A minibinder against a bacterial DNA-deoxyinosine glycosylase

The site on this bacterial DNA-deoxyinosine glycosylase is built largely of loops, where basic side chains and exposed backbone lie close to nonpolar patches. A binder has to cover those patches while replacing the hydrogen bonds that neighboring polar groups make with water. All structures here are computed, so every effect on binding is a prediction.

Target sequence: MIETPDFNLSFEPLIFQNTEILILGSLPGRKSIELNQYYGHSRNRIWSILSYLKEKETPINYNDKKVFLNSLKIGLWDVAKSAIRKGSLDSNIKDERPNNIDLLTKTNPSIRIIGFNGKKSEQMFHKFFKLNPNIKYVSLPSSSPANMAINFENICKKWSQLFL

Starting binder, 81 residues: QEPSFEDMSPEERDEMILRQLEPMSLAELMDVMEEILDEEGESDEEDAEILEAAAAAGEDDEEARQAMIARILEKYRRRAQ

Predicted structure:
Amino acid sequence: MIETPDFNLSFEPLIFQNTEILILGSLPGRKSIELNQYYGHSRNRIWSILSYLKEKETPINYNDKKVFLNSLKIGLWDVAKSAIRKGSLDSNIKDERPNNIDLLTKTNPSIRIIGFNGKKSEQMFHKFFKLNPNIKYVSLPSSSPANMAINFENICKKWSQLFL
Amino acid sequence: QEPSFEDMSPEERDEMILRQLEPMSLAELMDVMEEILDEEGESDEEDAEILEAAAAAGEDDEEARQAMIARILEKYRRRAQ
């Protein structure tokens, strides 16, 4: 009956007044939770990818990262509000509860592009939400350090779809 | 322009992954492995054994480091199939 589940809650959305592009992950990783920062793992490529594509210096501290995102009109969230992850004993209770992304887009009508950061976020999105005809949806290879199968040049090519 | 991962030979794929893993400390490799397992959504007994051995190992334990590298490489080889 009771294993104590690892109770993972996603962050509040990181959204700015004129955000046009929303990038959705699935759920925060361990390092991000430890730091209480989006994409906190030092090897996550999202910052270098966006810096390369927009020809800006890569921000280092988290406040600069937020200013950077604001300047690009990019917001961040995750599809799952909560979920359960287990280690060595694989209980099959994966109880994803979604964030209310429909409400976010309704209350932030400047959002016109949603980028799925990885297949898991995209699959999870389609499980809970219908596509909005006013929004362009873009599939992106994951910026996670676990995605070593795509080099920097090619991941940047795929991510450039956000700005086309 | 570099080819996609799927267009590479098996040897080229291994080299691409190993080049990224080789400079990592055991602690960094554990972090990467945990991120991989988060994306897969589950771990098997070998994953658990390797992570437990790495957690118990000293930072200079090359055998533990090489075991972690080998396991990560195996996971990428499976993705290519």

Initially, the binder's first and fourth helices meet the target loop around Met148, while its second helix runs past target Arg30, His41, Arg43 and Lys120.

Candidate 1. Ser43 to Val replaces a binder loop residue that only grazes target Ser88. Relative to the starting design, it seems to leave predicted complex formation unaffected and is not kept. Val43 hydrogen-bonds to target Asn92, but through its backbone, so the new side chain probably contributes little.

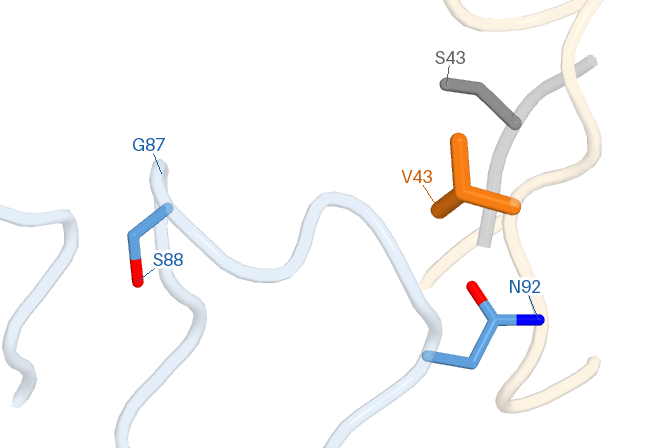
Ser43 to Val near target Gly87, Ser88 and Asn92, with the old side chain gray, the new one orange and target residues blue. Here and below, any dashes link polar atoms that lie close in one sampled model; some don't hold up in repeat predictions, and the text doesn't count them.

Candidate 2. Ser4 to Glu comes with Tyr76 to Gln. Binder Ser4, in a loop, has no consistent contact; Tyr76, in the fourth helix, lies against target Met148 and hydrogen-bonds to the backbone of Ala146 and Met148. Predicted binding is judged better, making this the current lead. Gln76 preserves those interactions, suggesting that an amide can do the phenol's job, while Glu4 merely brushes target Asn154. Neither replacement can be credited separately.

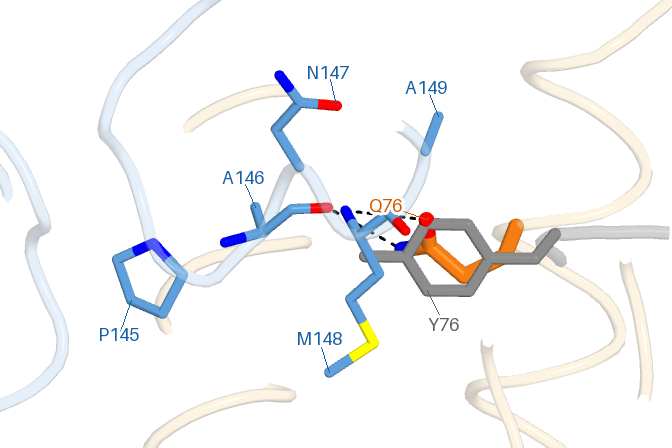
Tyr76 to Gln beside the target loop from Pro145 to Ala149.

Candidate 3. Leu21 to Ile accompanies Gln76 to Gly. Both old residues rest on target Met148, Leu21 from the first helix, and Gln76 also bonds to the loop backbone. All told, the variant is predicted to bind more weakly and is dropped. Both new residues hardly reach Met148. Glycine forfeits the side-chain hydrogen bonds and tends to destabilize helices, making it the likelier cause, though the pairing leaves that open.

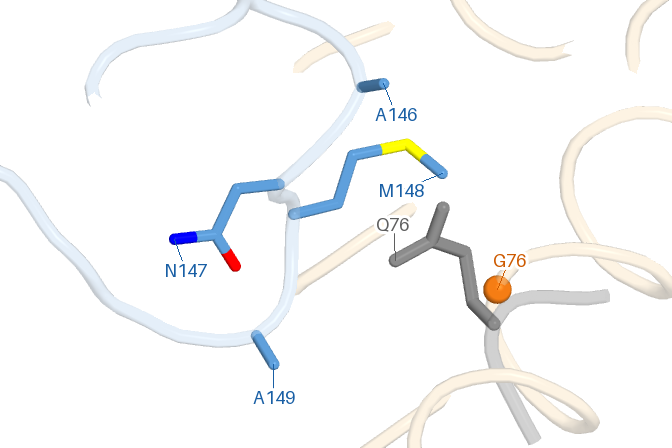
Gln76 to Gly beside target Ala146, Asn147, Met148 and Ala149.

Candidate 4. Glu2 to Asp is paired with Arg79 to Tyr. Binder Glu2 hydrogen-bonds to target Asn151 but sits near the like charge of Glu153; Arg79, in the fourth helix, skims target Ala146 and Asn147. Swapping these in should leave an equally good binder, by prediction, so the current lead stands. The shorter Asp2 loses steady contact, while Tyr79 settles against Ala146 and Asn147. The effects may cancel, or both may be small.

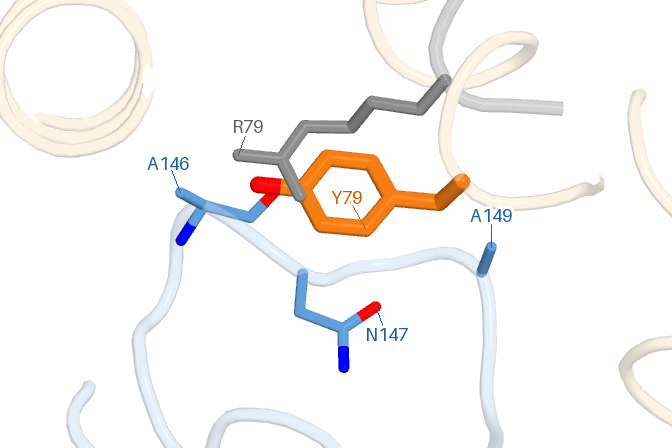
Arg79 to Tyr near target Ala146, Asn147 and Ala149.

Candidate 5. Gln20 to Leu removes a first-helix amide that contacts target Met148 and hydrogen-bonds to its backbone. The modeled binder plausibly binds about the same, and the replacement is set aside. Leu20 scarcely meets Met148, but binder Val32 now does, and binder Glu4 gains a salt bridge to target Lys157. These adjustments may cover the loss.

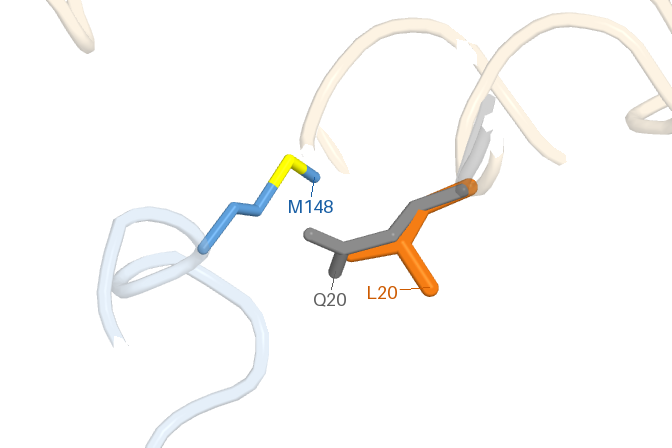
Gln20 to Leu beside target Met148.

Candidate 6. Ala48 to Lys alters a third-helix position in slight contact with target Leu89. By the model's reckoning, the variant is as good as the current lead, which stays. Lys48 only brushes target Ser88 and Asp90, forming no salt bridge, and probably remains mostly solvated.

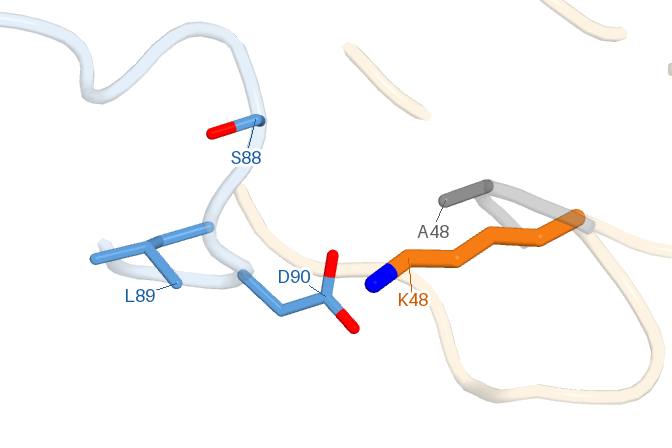
Ala48 to Lys near target Ser88, Leu89 and Asp90.

Candidate 7. Met16 to Tyr comes with Glu39 to Arg. Met16, in the first helix, covers target Ala149, Ile150 and Asn151. Glu39, in the second, hydrogen-bonds to target Ser142, contacts Ala146 and bonds through its own backbone to Lys120. Predicted complex formation seems unaffected, and neither is kept. Tyr16 retains Ala149 and bonds to the Asn151 backbone but loses Ile150. Arg39 trades Ser142 for target Ser26 and the Leu27 backbone. Even charge reversal appears tolerable here, although the pair could conceal opposing effects.

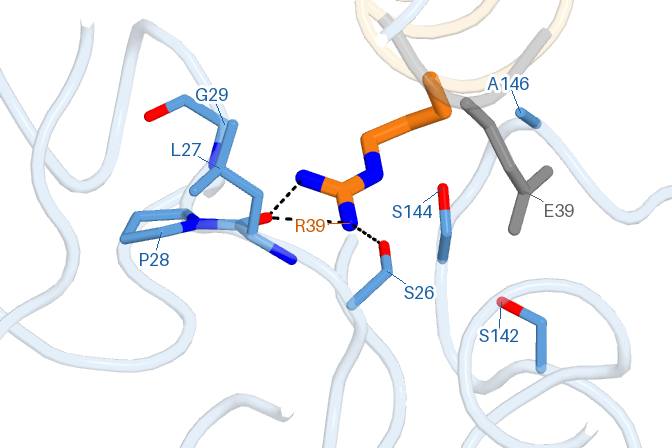
Glu39 to Arg among target Ser26, Leu27, Ser142, Ser144 and Ala146.

Candidate 8. Gln20 to Leu returns alongside Ile36 to Met. Gln20 engages target Met148, and Ile36, in the second helix, sits on target Ala146. Predicted binding is judged worse, so both are discarded. Met36 still meets Ala146, Leu20 has no steady partner, and binder Phe5 leaves target Ala149. Since Leu20 alone was neutral, suspicion falls on Met36 or the combination; flexible methionine may fit less snugly than branched isoleucine.

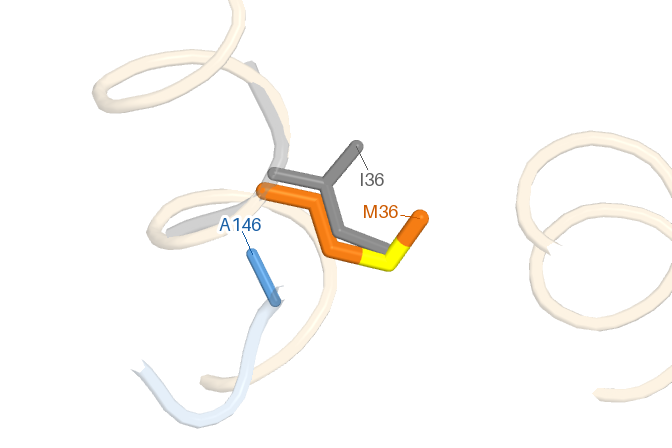
Ile36 to Met beside target Ala146.

Candidate 9. Glu39 to Gln neutralizes the side chain that hydrogen-bonds to target Ser142. All told, the variant is expected to bind no differently, and Glu39 stays. Gln39 loses Ser142 but retains the Ala146 contact and the backbone bond to Lys120, while binder Glu35 picks up target Ser144. Negative charge appears dispensable at this position.

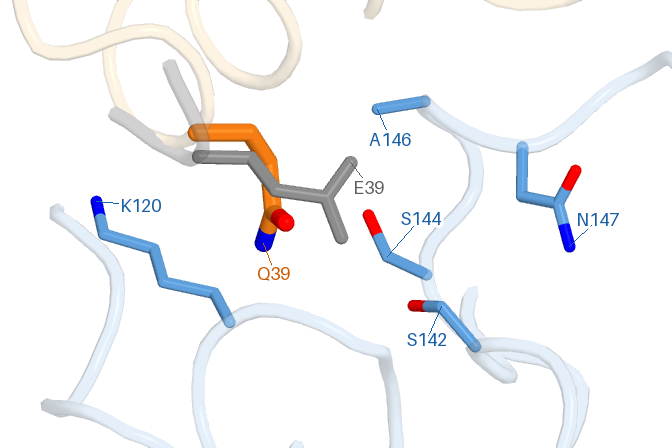
Glu39 to Gln among target Lys120, Ser142, Ser144 and Ala146.

Candidate 10. Met16 to Phe changes the side chain lying across target Ala149, Ile150 and Asn151. The swap yields a stronger predicted binder, which becomes the current lead. Phe16 has the same partners, so the contacts alone do not explain the gain. A rigid, nonpolar ring may cover this patch more efficiently; tyrosine, tried only in a pair, adds a hydroxyl and did not hold Ile150.

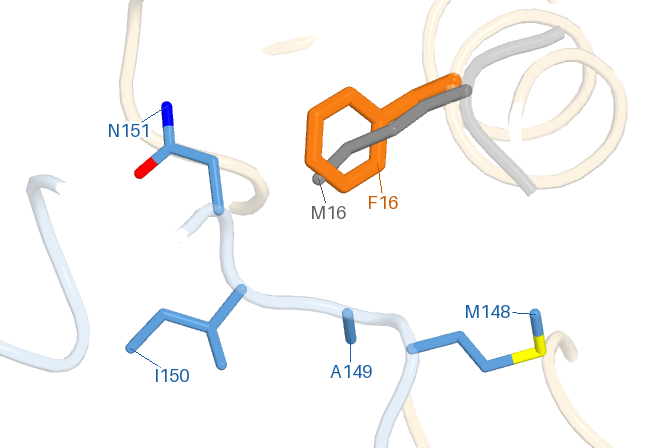
Met16 to Phe against target Met148, Ala149, Ile150 and Asn151.

Candidate 11. Asp31 to Ser removes a second-helix carboxylate that, in the current lead, forms a salt bridge with target Lys31. The modeled binder plausibly binds better, and Ser31 is carried forward. It hydrogen-bonds to target His41 through both side chain and backbone. A small hydroxyl probably fits close to the imidazole at a lower desolvation cost than a carboxylate.

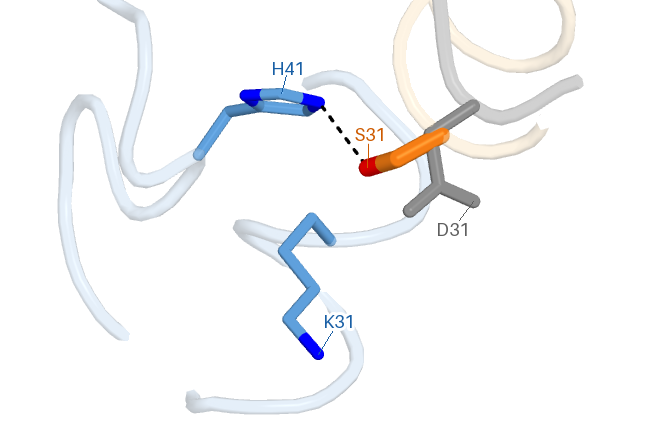
Binder Asp31 to Ser beside target Lys31 and His41.

Candidate 12. Ser31 to His puts a ring in place of the serine bonded to target His41. By the model's reckoning, this is a far weaker binder, and the serine stays. His31 lies against His41 with the hydrogen bonds gone. The position seems to need compact polar pairing that a bulky ring cannot supply.

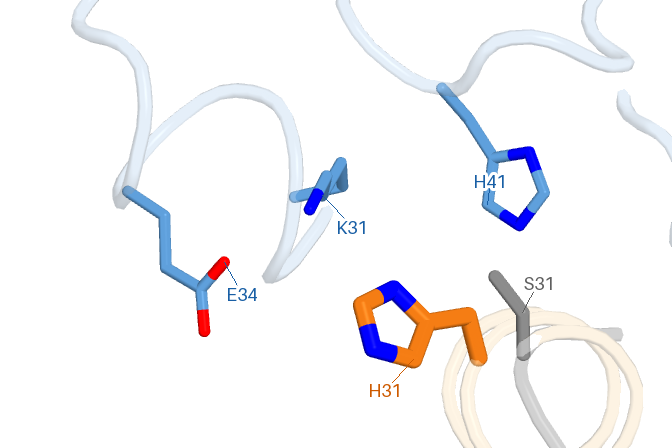
Binder Ser31 to His near target Lys31, Glu34 and His41.

Candidate 13. Asp38 to His replaces a second-helix residue that contacts target Gly29 and Arg30, forming both a salt bridge with Arg30 and a hydrogen bond to its backbone. The replacement seems to favor complex formation in the model and joins the current lead. His38 still lies on Gly29 and Arg30, bonds to the target Pro28 backbone, and reaches target Arg85 by packing and through its own backbone. Binder Glu35 also gains bonds to the backbone of target Arg30 and Lys31. This broader fit probably outweighs the lost ion pair.

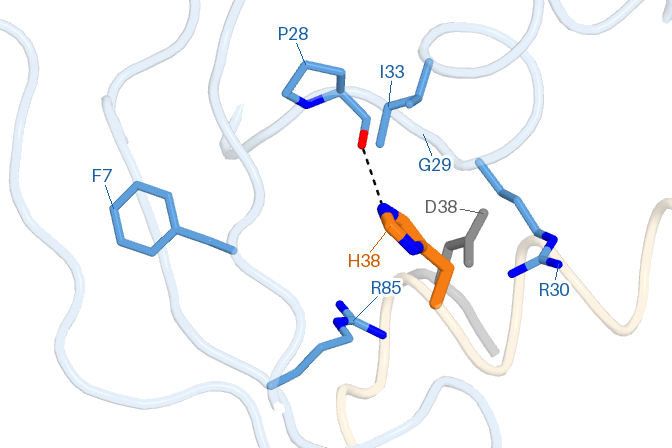
Asp38 to His among target Pro28, Gly29, Arg30 and Arg85.

Candidate 14. Glu39 to Ile removes a side chain now hydrogen-bonded to target Ser144. Predicted binding is judged worse, and the current lead is retained. Ile39 keeps only the backbone bond to target Lys120, and binder Glu35 no longer packs against target Arg30. Given the tolerance for Gln and Arg in an earlier lead, this serine-lined spot probably prefers a flexible polar side chain to a branched hydrocarbon.

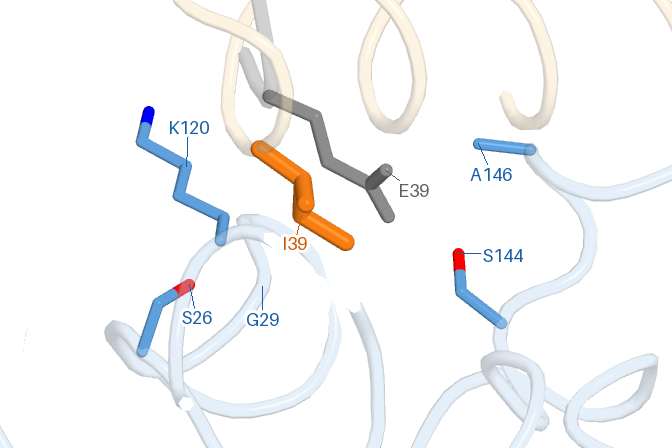
Glu39 to Ile among target Ser26, Lys120, Ser144 and Ala146.

Candidate 15. Glu42 to Asn shortens a binder loop residue in glancing contact with target Ser91 and Asn92. All told, predicted binding is no different, and it is not adopted. Asn42 sits more firmly on Ser91, apparently too peripheral a contact to matter.

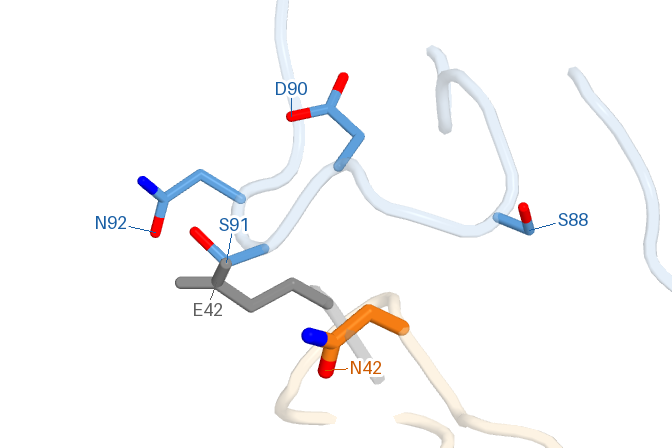
Glu42 to Asn near target Ser88, Asp90, Ser91 and Asn92.

Candidate 16. Leu21 to Ala trims a side chain resting on target Met148. The swap leaves an equally good predicted binder, so the current lead stands. Ala21 hardly reaches Met148, but other binder residues surrounding that methionine may suffice. This strengthens the suspicion that Gly76 caused the loss in candidate 3.

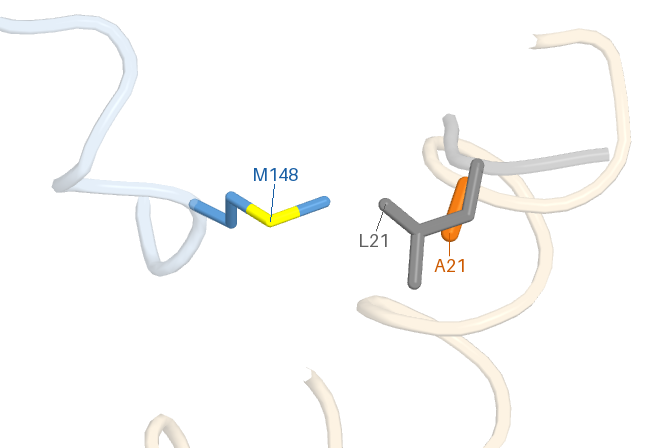
Leu21 to Ala beside target Met148.

The best design is candidate 13, carrying Ser4 to Glu, Met16 to Phe, Asp31 to Ser, Asp38 to His and Tyr76 to Gln. Its interface is confidently modeled, and its predicted binding is far better than that of the starting design.

Final sequence: QEPEFEDMSPEERDEFILRQLEPMSLAELMSVMEEILHEEGESDEEDAEILEAAAAAGEDDEEARQAMIARILEKQRRRAQ

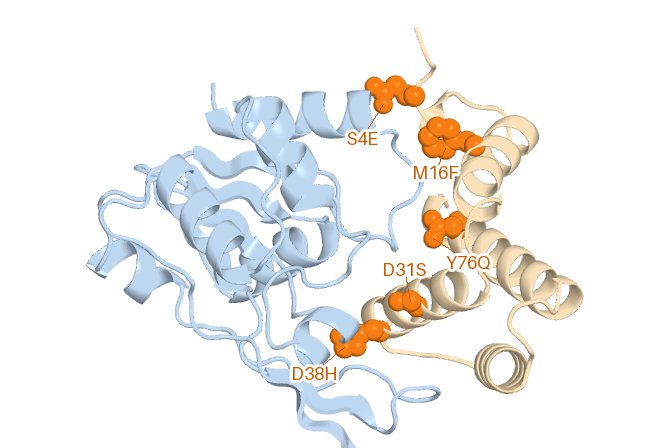
The final complex, with the target pale blue, the binder pale orange and side chains that differ from the start as orange spheres.

The predictions favor a binder that encloses the target loop from Ala146 to Asn151. That means a nonpolar ring at binder position 16, a side chain such as Gln at 76 that can bond to the loop backbone, and probably Ile at 36. Binder Ile17, Gln20, Leu21 and Ile72 complete the cover around target Met148, although positions 20 and 21 each tolerate a replacement.

Along the second helix, the predictions favor a small hydroxyl at 31 for target His41, histidine at 38 against target Pro28 to Arg30 and Arg85, and a flexible polar residue at 39. Binder Glu35 bonds to the target backbone, and Glu28 pairs with target Arg43, though neither was varied. They argue against a bulky ring at 31, a branched hydrocarbon at 39 and, less certainly, glycine at 76, while replacements at 42, 43 and 48 offer little. Despite the site's positive charge, close fit and well-placed hydrogen bonds appear to count for more than keeping every salt bridge.